Reshaping a nanobody against a DUF6455 domain

The surface this nanobody covers is almost entirely helical, with leucine, isoleucine, valine and methionine side chains lying among charged ones. It belongs to a DUF6455 domain-containing protein from Roseobacteraceae.

Target: MHDLDKLKRHAALFDEMAQLQDVDLEQAMLDGHLSIPDLDDAVLRCANCKEPRACAVWQAQQSVPVIQPPAYCQNQELFTELKEG

Starting nanobody: QVQLVETGGGLVQAGGSLRLSCAASGNIDDFLHVGWYRQAPGKQRELVAAILITDIRAYADSVQGRFTISRDNAKNAVYLQMNSLTPEDTAVYFCNAAQVLGLGSSDEDNYWGQGTQVTVSS

The two are predicted to dock like this:
Amino acid sequence: MHDLDKLKRHAALFDEMAQLQDVDLEQAMLDGHLSIPDLDDAVLRCANCKEPRACAVWQAQQSVPVIQPPAYCQNQELFTELKEG
Amino acid sequence: QVQLVETGGGLVQAGGSLRLSCAASGNIDDFLHVGWYRQAPGKQRELVAAILITDIRAYADSVQGRFTISRDNAKNAVYLQMNSLTPEDTAVYFCNAAQVLGLGSSDEDNYWGQGTQVTVSS
């Protein structure tokens, strides 16, 4: 069963989490640091996250670039890799 | 099952343009990405361009600035505008789409068209 609205909601949460960390996903792809399978997997990992409401609330409370996502984020490792280049 | 059909290939002079079209027979709204790969004789299939579910557009270095990917969700179609073509662009171009098998799954299913030949003569 597919839930397009859920998939798109999590894609948006993933994108905003990257922006909060000053990770430019488009540039990472242009630089070869983020592949299409990597981004597909990241969105799927986010779609399996059990804390989307907490994530959205947390994101809305941030006013400065953040060092790392909350501990429950399924994409911690990916963001670490993208920030290290 | 989703079927992808490419059209628009052909023979074109260097410096010319072509527009490829990919029509999907199924609903592609839930695809993680849709796009184009190409394979030249004796080479591995390589990415050309894709539109991801985040609306990011990815391009291979070799086509950046010359090719533009777009899609029309109402027509269930994906397009590749290819400008400033060179002989190095000669290849079979394949439409590709990746569909989520299920939101509880970490796997995806990939669909490929039959390919359309693009030949750029000098």

Every structure and outcome here comes from computation, and no affinity has been measured. Numbering runs sequentially along each chain and follows no antibody scheme. Each trial makes substitutions in the binder and is compared with the reference, the best design so far.

Q: What happens with valine in place of Leu52 in CDR2 and arginine in place of Gly102 in CDR3?

A: Predicted affinity is higher, and this becomes the reference. The binder repositions, and the shorter valine keeps the target's Ile36 while losing Met29 and Leu39. Where glycine had no steady partner, arginine forms a salt bridge to the target's Asp41, which may offset the lost packing.

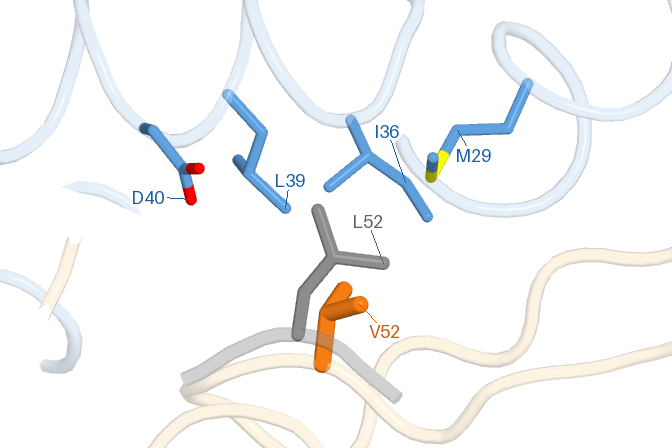
Valine in place of Leu52, with the old side chain gray, the new one orange, and target Met29, Ile36, Leu39 and Asp40 blue. The close-ups each come from a single predicted structure, whose polar contacts are dashed; the text counts only contacts that most of the models share.

Q: What about phenylalanine in place of Val52, with isoleucine in place of Leu103 in CDR3?

A: The design ranks higher, and both substitutions carry forward. Phenylalanine reaches the target's Met29 and Leu39 as well as Ile36, while position 103 goes from no steady contact to grazing the target's Leu44. A broad ring covering a hydrophobic patch is the likelier cause, though the pair is not separated.

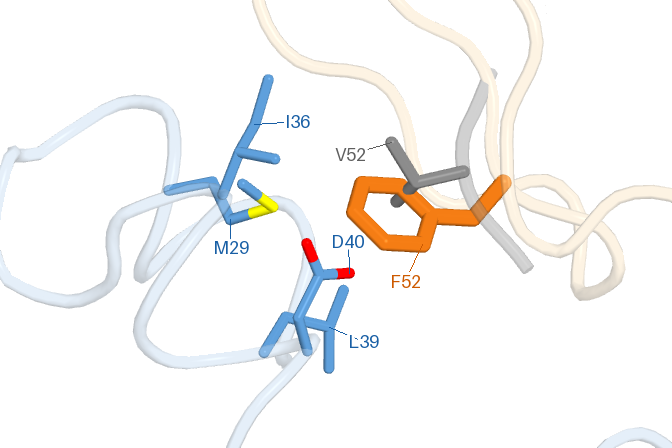
Phenylalanine in place of Val52, with target Met29, Ile36, Leu39 and Asp40.

Q: How does the binder take glutamate in place of Asp30 in CDR1 and proline in place of Ile53 in CDR2?

A: Predicted binding is far weaker, so the reference stays. Asp30 lies against the target's Leu4 and pairs with Lys8, whereas glutamate only skims them. Proline sits closer against the target's Ala11 than isoleucine does, but its constrained backbone may distort the loop.

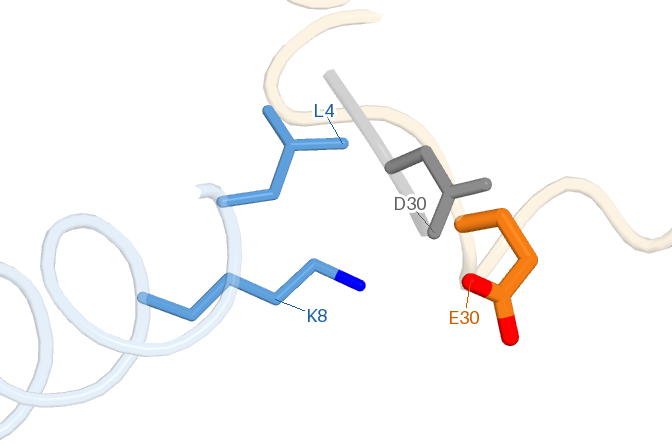
Glutamate in place of Asp30, with target Leu4 and Lys8.

Q: Suppose CDR3 has threonine in place of Arg102 and glutamine in place of Ile103?

A: This ranks lower and is dropped. In the reference, both original residues only brush the target's Leu44, and the arginine's earlier salt bridge is absent. Threonine grazes the target's Asp3, and glutamine finds no steady partner. Removing positive charge near an acidic surface may contribute.

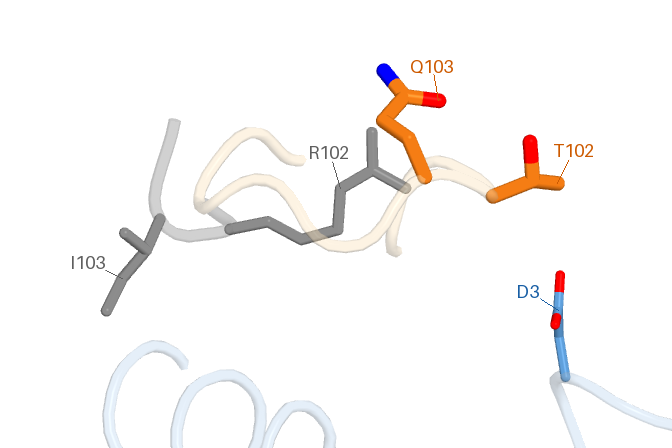
Threonine in place of Arg102 and glutamine in place of Ile103, with target Asp3 and the old binder laid onto the new pose.

Q: And lysine in place of Thr54 in CDR2?

A: The design ranks far lower and is discarded. Threonine rests against the target's Ala11 and Asp15, while the lysine variant cannot be placed reliably. Although Asp15 offers an opposite charge, a long side chain may not fit so close to the helix.

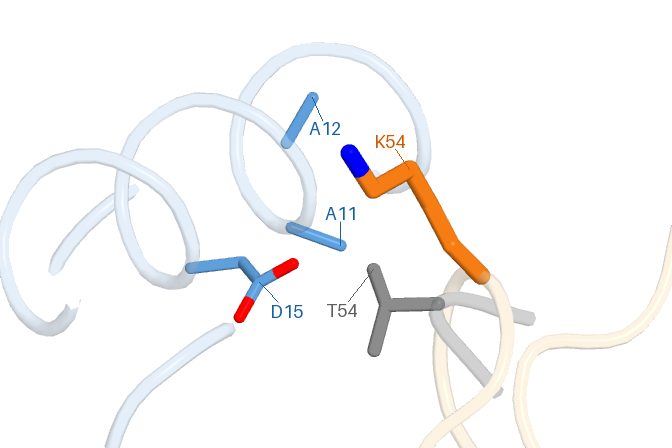
Lysine in place of Thr54, with target Ala11, Ala12 and Asp15.

Q: What follows from tyrosine in place of Arg57 and leucine in place of Tyr59, both in CDR2?

A: Predicted affinity is lower, and neither is kept. Tyrosine still lies against the target's Glu26 but cannot reproduce arginine's salt bridge, a plausible cost. Position 59 just brushes the target's Leu30 either way.

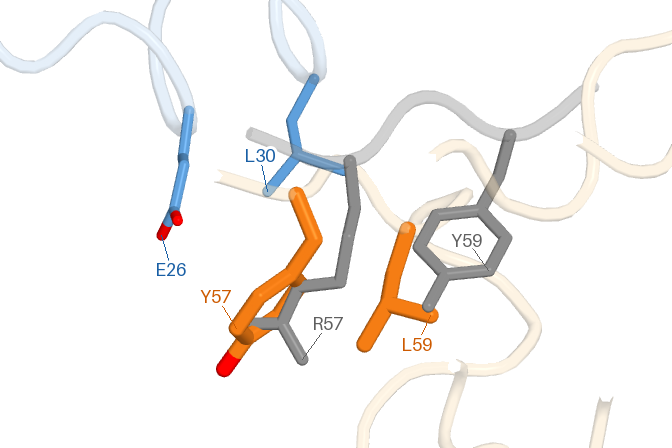
Tyrosine in place of Arg57 and leucine in place of Tyr59, with target Glu26 and Leu30.

Q: What of valine in place of Ile53, with tyrosine in place of Asp109 in CDR3?

A: The ranking is about the same, and the reference stands. Position 53 trades a glancing touch on the target's Ala11 for contact with Lys8, while position 109 has no steady partner before or after. A similar branched hydrophobic residue seems acceptable at 53.

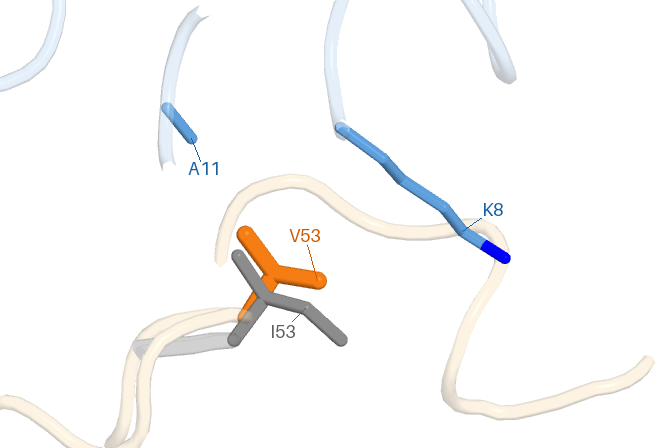
Valine in place of Ile53, with target Lys8 and Ala11.

Q: How does the design fare with glycine in place of Asp55 in CDR2 and proline in place of Val100 in CDR3?

A: Predicted binding is stronger, giving a new reference. Position 55 remains at the fringe of the target's Glu26, and proline keeps valine's contact with the target's Leu44 but loses Asp40. Contacts explain little here. Glycine may relieve repulsion between acids, or proline may steady CDR3.

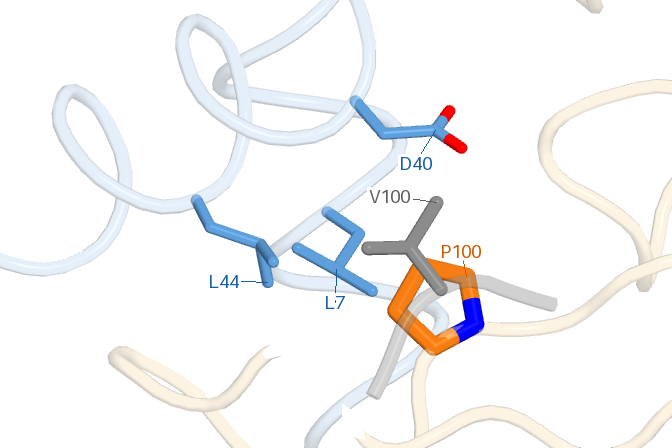
Proline in place of Val100, with target Leu7, Asp40 and Leu44.

Q: What does glycine in place of Phe52 do?

A: Predicted affinity is far lower, and phenylalanine stays. Its cover of the target's Met29, Ile36 and Leu39 shrinks to a faint touch on Leu39, and the binder settles differently. This lone substitution suggests that the patch needs a hydrophobic side chain over it.

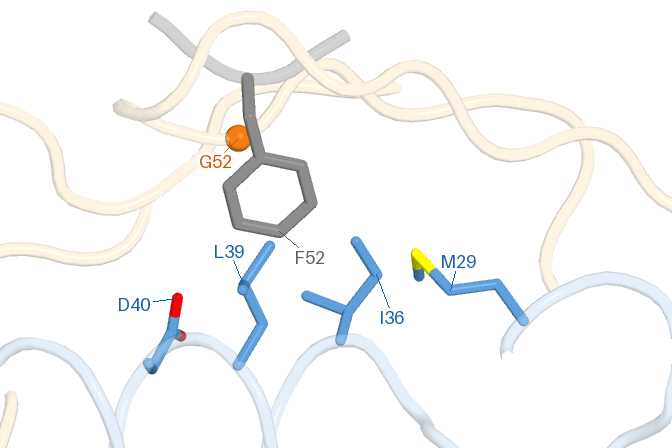
Glycine in place of Phe52, with target Met29, Ile36, Leu39 and Asp40.

Q: And leucine in place of Phe52, with threonine in place of Pro100?

A: The pair ranks far lower and is set aside. Leucine meets the same target residues as phenylalanine, but threonine loses the target's Leu44. The binder also moves, pulling its Leu32 off the target's Asp40 and Val43. Either substitution could be responsible.

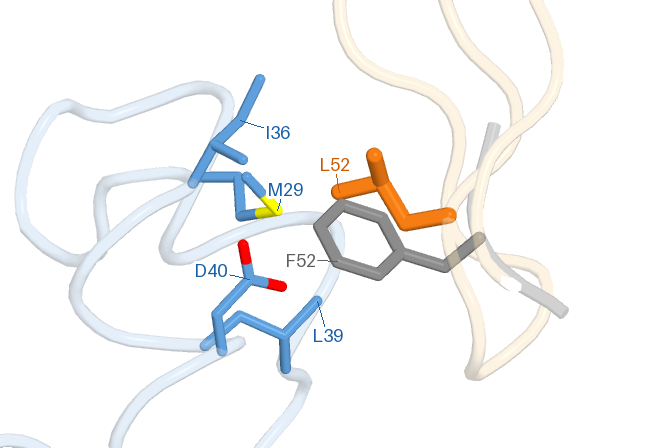
Leucine in place of Phe52, with target Met29, Ile36, Leu39 and Asp40.

Q: What comes of arginine in place of Glu108 in CDR3?

A: Predicted binding is weaker, so glutamate remains. It sits near the like charge of the target's Asp40, whereas arginine forms salt bridges with Asp40 and Asp41. That apparent improvement does not explain the result. Elsewhere, binder Thr54 loses the target's Asp15, and framework Gln64 loses the target's Leu30.

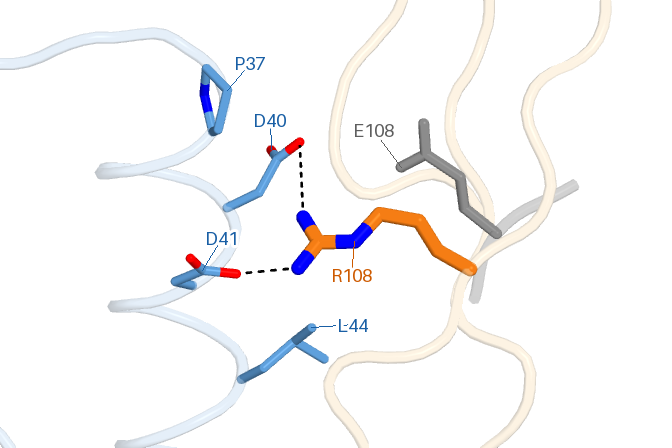
Arginine in place of Glu108, with target Pro37, Asp40, Asp41 and Leu44.

Q: What about threonine in place of Ile56 in CDR2?

A: It ranks higher and becomes the reference. Both residues contact the target's Leu25, Glu26 and Leu39, so the smaller, more polar threonine may simply suit this partly charged spot. Binder Asp29 gains a salt bridge to the target's Lys8, but it also does so in the previous trial, making that an incomplete explanation.

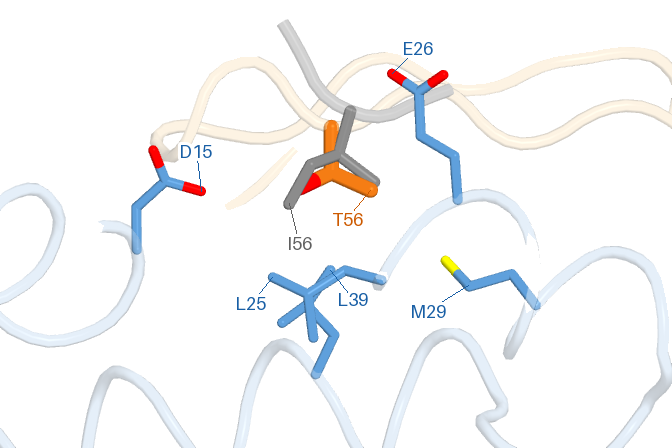
Threonine in place of Ile56, with target Asp15, Leu25, Glu26, Met29 and Leu39.

Q: Suppose we put serine in place of Asp30 and, in CDR3, isoleucine in place of Ala98?

A: Predicted affinity is essentially unchanged, and the reference holds. Serine keeps the target's Leu4 but gives up the salt bridge to Lys8, and position 98 only skims the target's Asp40 either way. That bridge appears dispensable, so its loss alone may not explain the earlier glutamate and proline result.

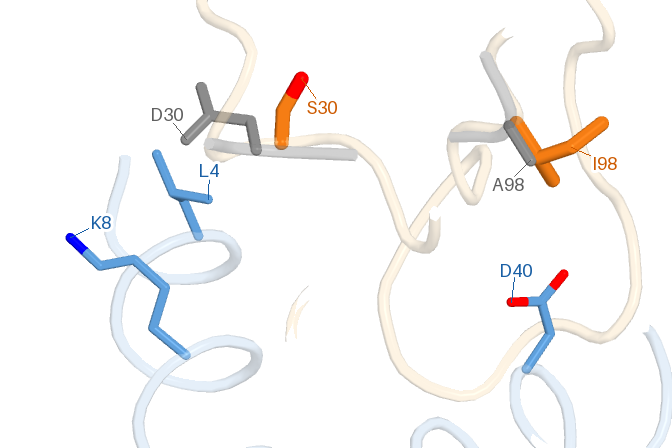
Serine in place of Asp30 and isoleucine in place of Ala98, with target Leu4, Lys8 and Asp40.

Q: How about lysine in place of Thr56, with isoleucine in place of Ser105 in CDR3?

A: This ranks far lower and is abandoned. Threonine nestles among the target's Leu25, Glu26 and Leu39, and serine grazes the target's Leu44, but the variant yields no dependable arrangement. Crowding a long, charged side chain against leucines is one possible cause.

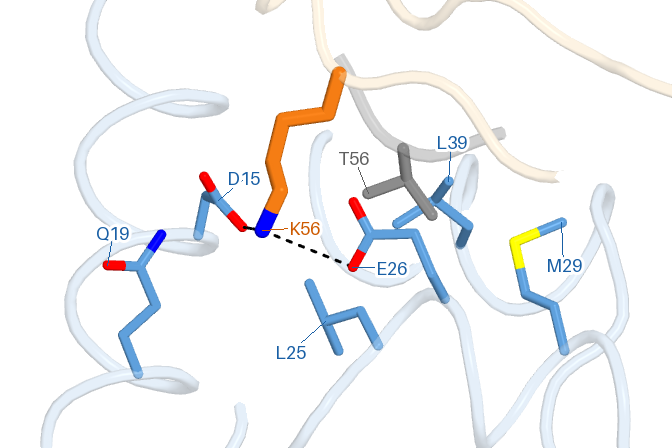
Lysine in place of Thr56, with target Asp15, Gln19, Leu25, Glu26, Met29 and Leu39.

Q: What happens with lysine in place of Arg57 and leucine in place of Ile103?

A: Predicted binding is about level, and the reference is retained. Lysine keeps the backbone hydrogen bond to the target's Glu26, though not the salt bridge. Isoleucine by now rests on the target's Asp3 and Lys6, and leucine adds Leu7. Both substitutions preserve chemical character, which may be why they are tolerated.

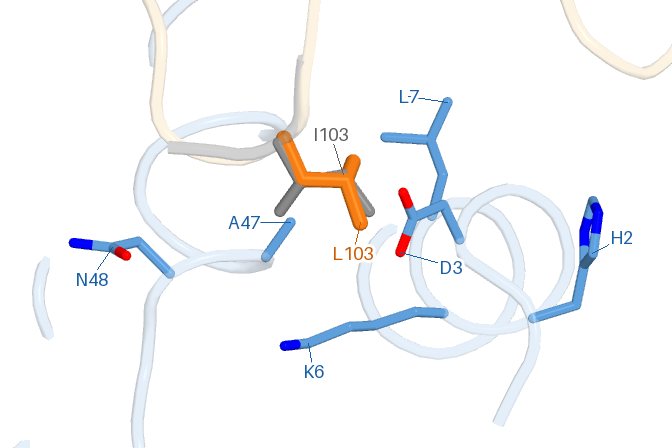
Leucine in place of Ile103, with target His2, Asp3, Lys6, Leu7, Ala47 and Asn48.

Q: And aspartate in place of Ile53, with methionine in place of Arg57?

A: The ranking is far lower, so neither carries forward. No trustworthy placement emerges. In the reference, isoleucine fits among the target's Leu7, Lys8, Ala11 and Val43, a largely nonpolar setting where an acid is probably costly. Methionine also removes the positive charge facing the target's Glu26.

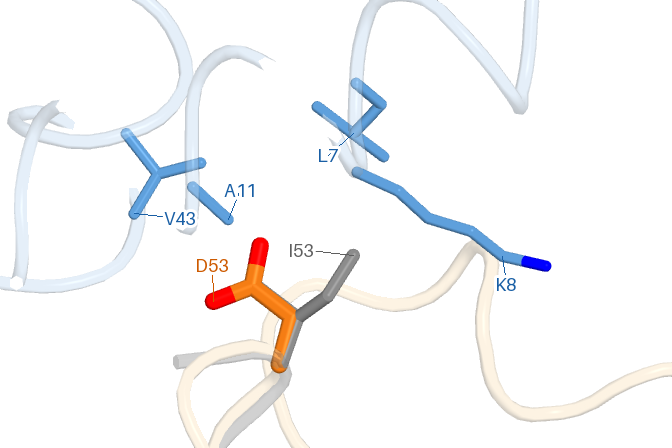
Aspartate in place of Ile53, with target Leu7, Lys8, Ala11 and Val43 and the variant laid onto the earlier design's pose.

Q: What results from tyrosine in place of Pro100 and aspartate in place of Glu108?

A: Predicted affinity is far lower, and the reference stays. Tyrosine adds the target's Leu7 to the Leu44 contact, while aspartate withdraws from the target's Asp40 and Asp41. Binder Asp29 loses its salt bridge, and binder Ile53 loses the target's Val43. A bulky ring or the loss of proline's rigidity may unsettle the fit.

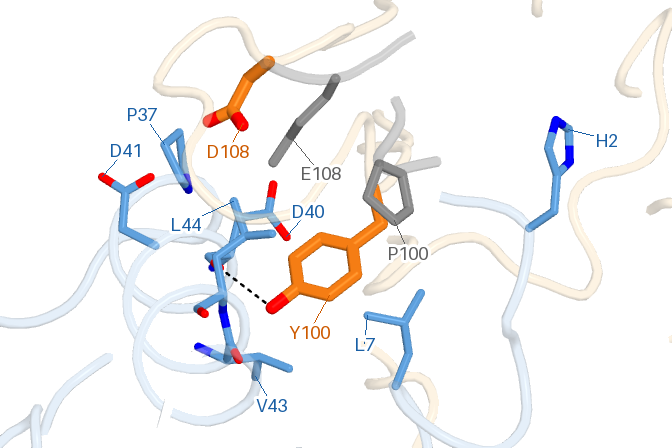
Tyrosine in place of Pro100 and aspartate in place of Glu108, with target Leu7, Asp40, Asp41 and Leu44 among the residues shown.

The best design overall is the reference made with threonine in place of Ile56. It ranks far above the start, has a confidently predicted interface, and carries Phe52, Gly55, Thr56, Pro100, Arg102 and Ile103.

Final nanobody: QVQLVETGGGLVQAGGSLRLSCAASGNIDDFLHVGWYRQAPGKQRELVAAIFITGTRAYADSVQGRFTISRDNAKNAVYLQMNSLTPEDTAVYFCNAAQPLRIGSSDEDNYWGQGTQVTVSS

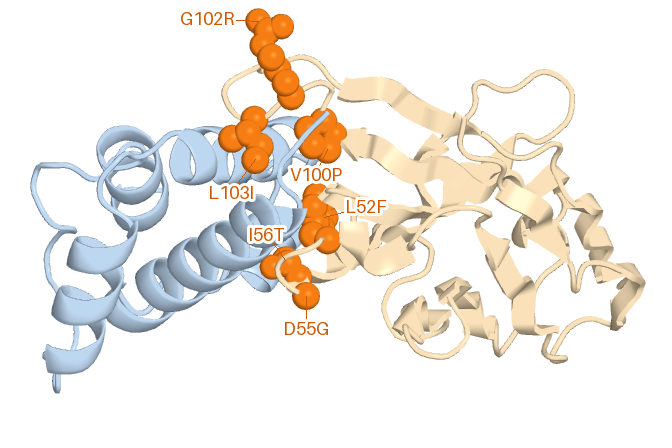
The final complex, with the target pale blue, the binder pale orange and side chains that differ from the start as orange spheres.

What the predictions favor is hydrophobic cover with polar edges. Binder position 52 suits phenylalanine over the target's Met29, Ile36 and Leu39. Position 53 suits a branched hydrophobic residue near the target's Leu7 and Ala11, and positions 54 and 56 suit compact threonines. Proline at 100 meets the target's Leu44, and isoleucine or leucine serves at 103. Binder Leu32 and His33, never varied, hold the region around the target's Asp40. At the edges, the favored designs keep a positive residue at 57 facing the target's Glu26, and Asp29 facing the target's Lys8.

The predictions argue against glycine at 52, lysine at 54 and arginine at 108, despite the salt bridges that arginine makes. With less certainty, because the substitutions come in pairs, they also disfavor proline or aspartate at 53, lysine at 56, an uncharged residue at 57, and threonine or tyrosine at 100.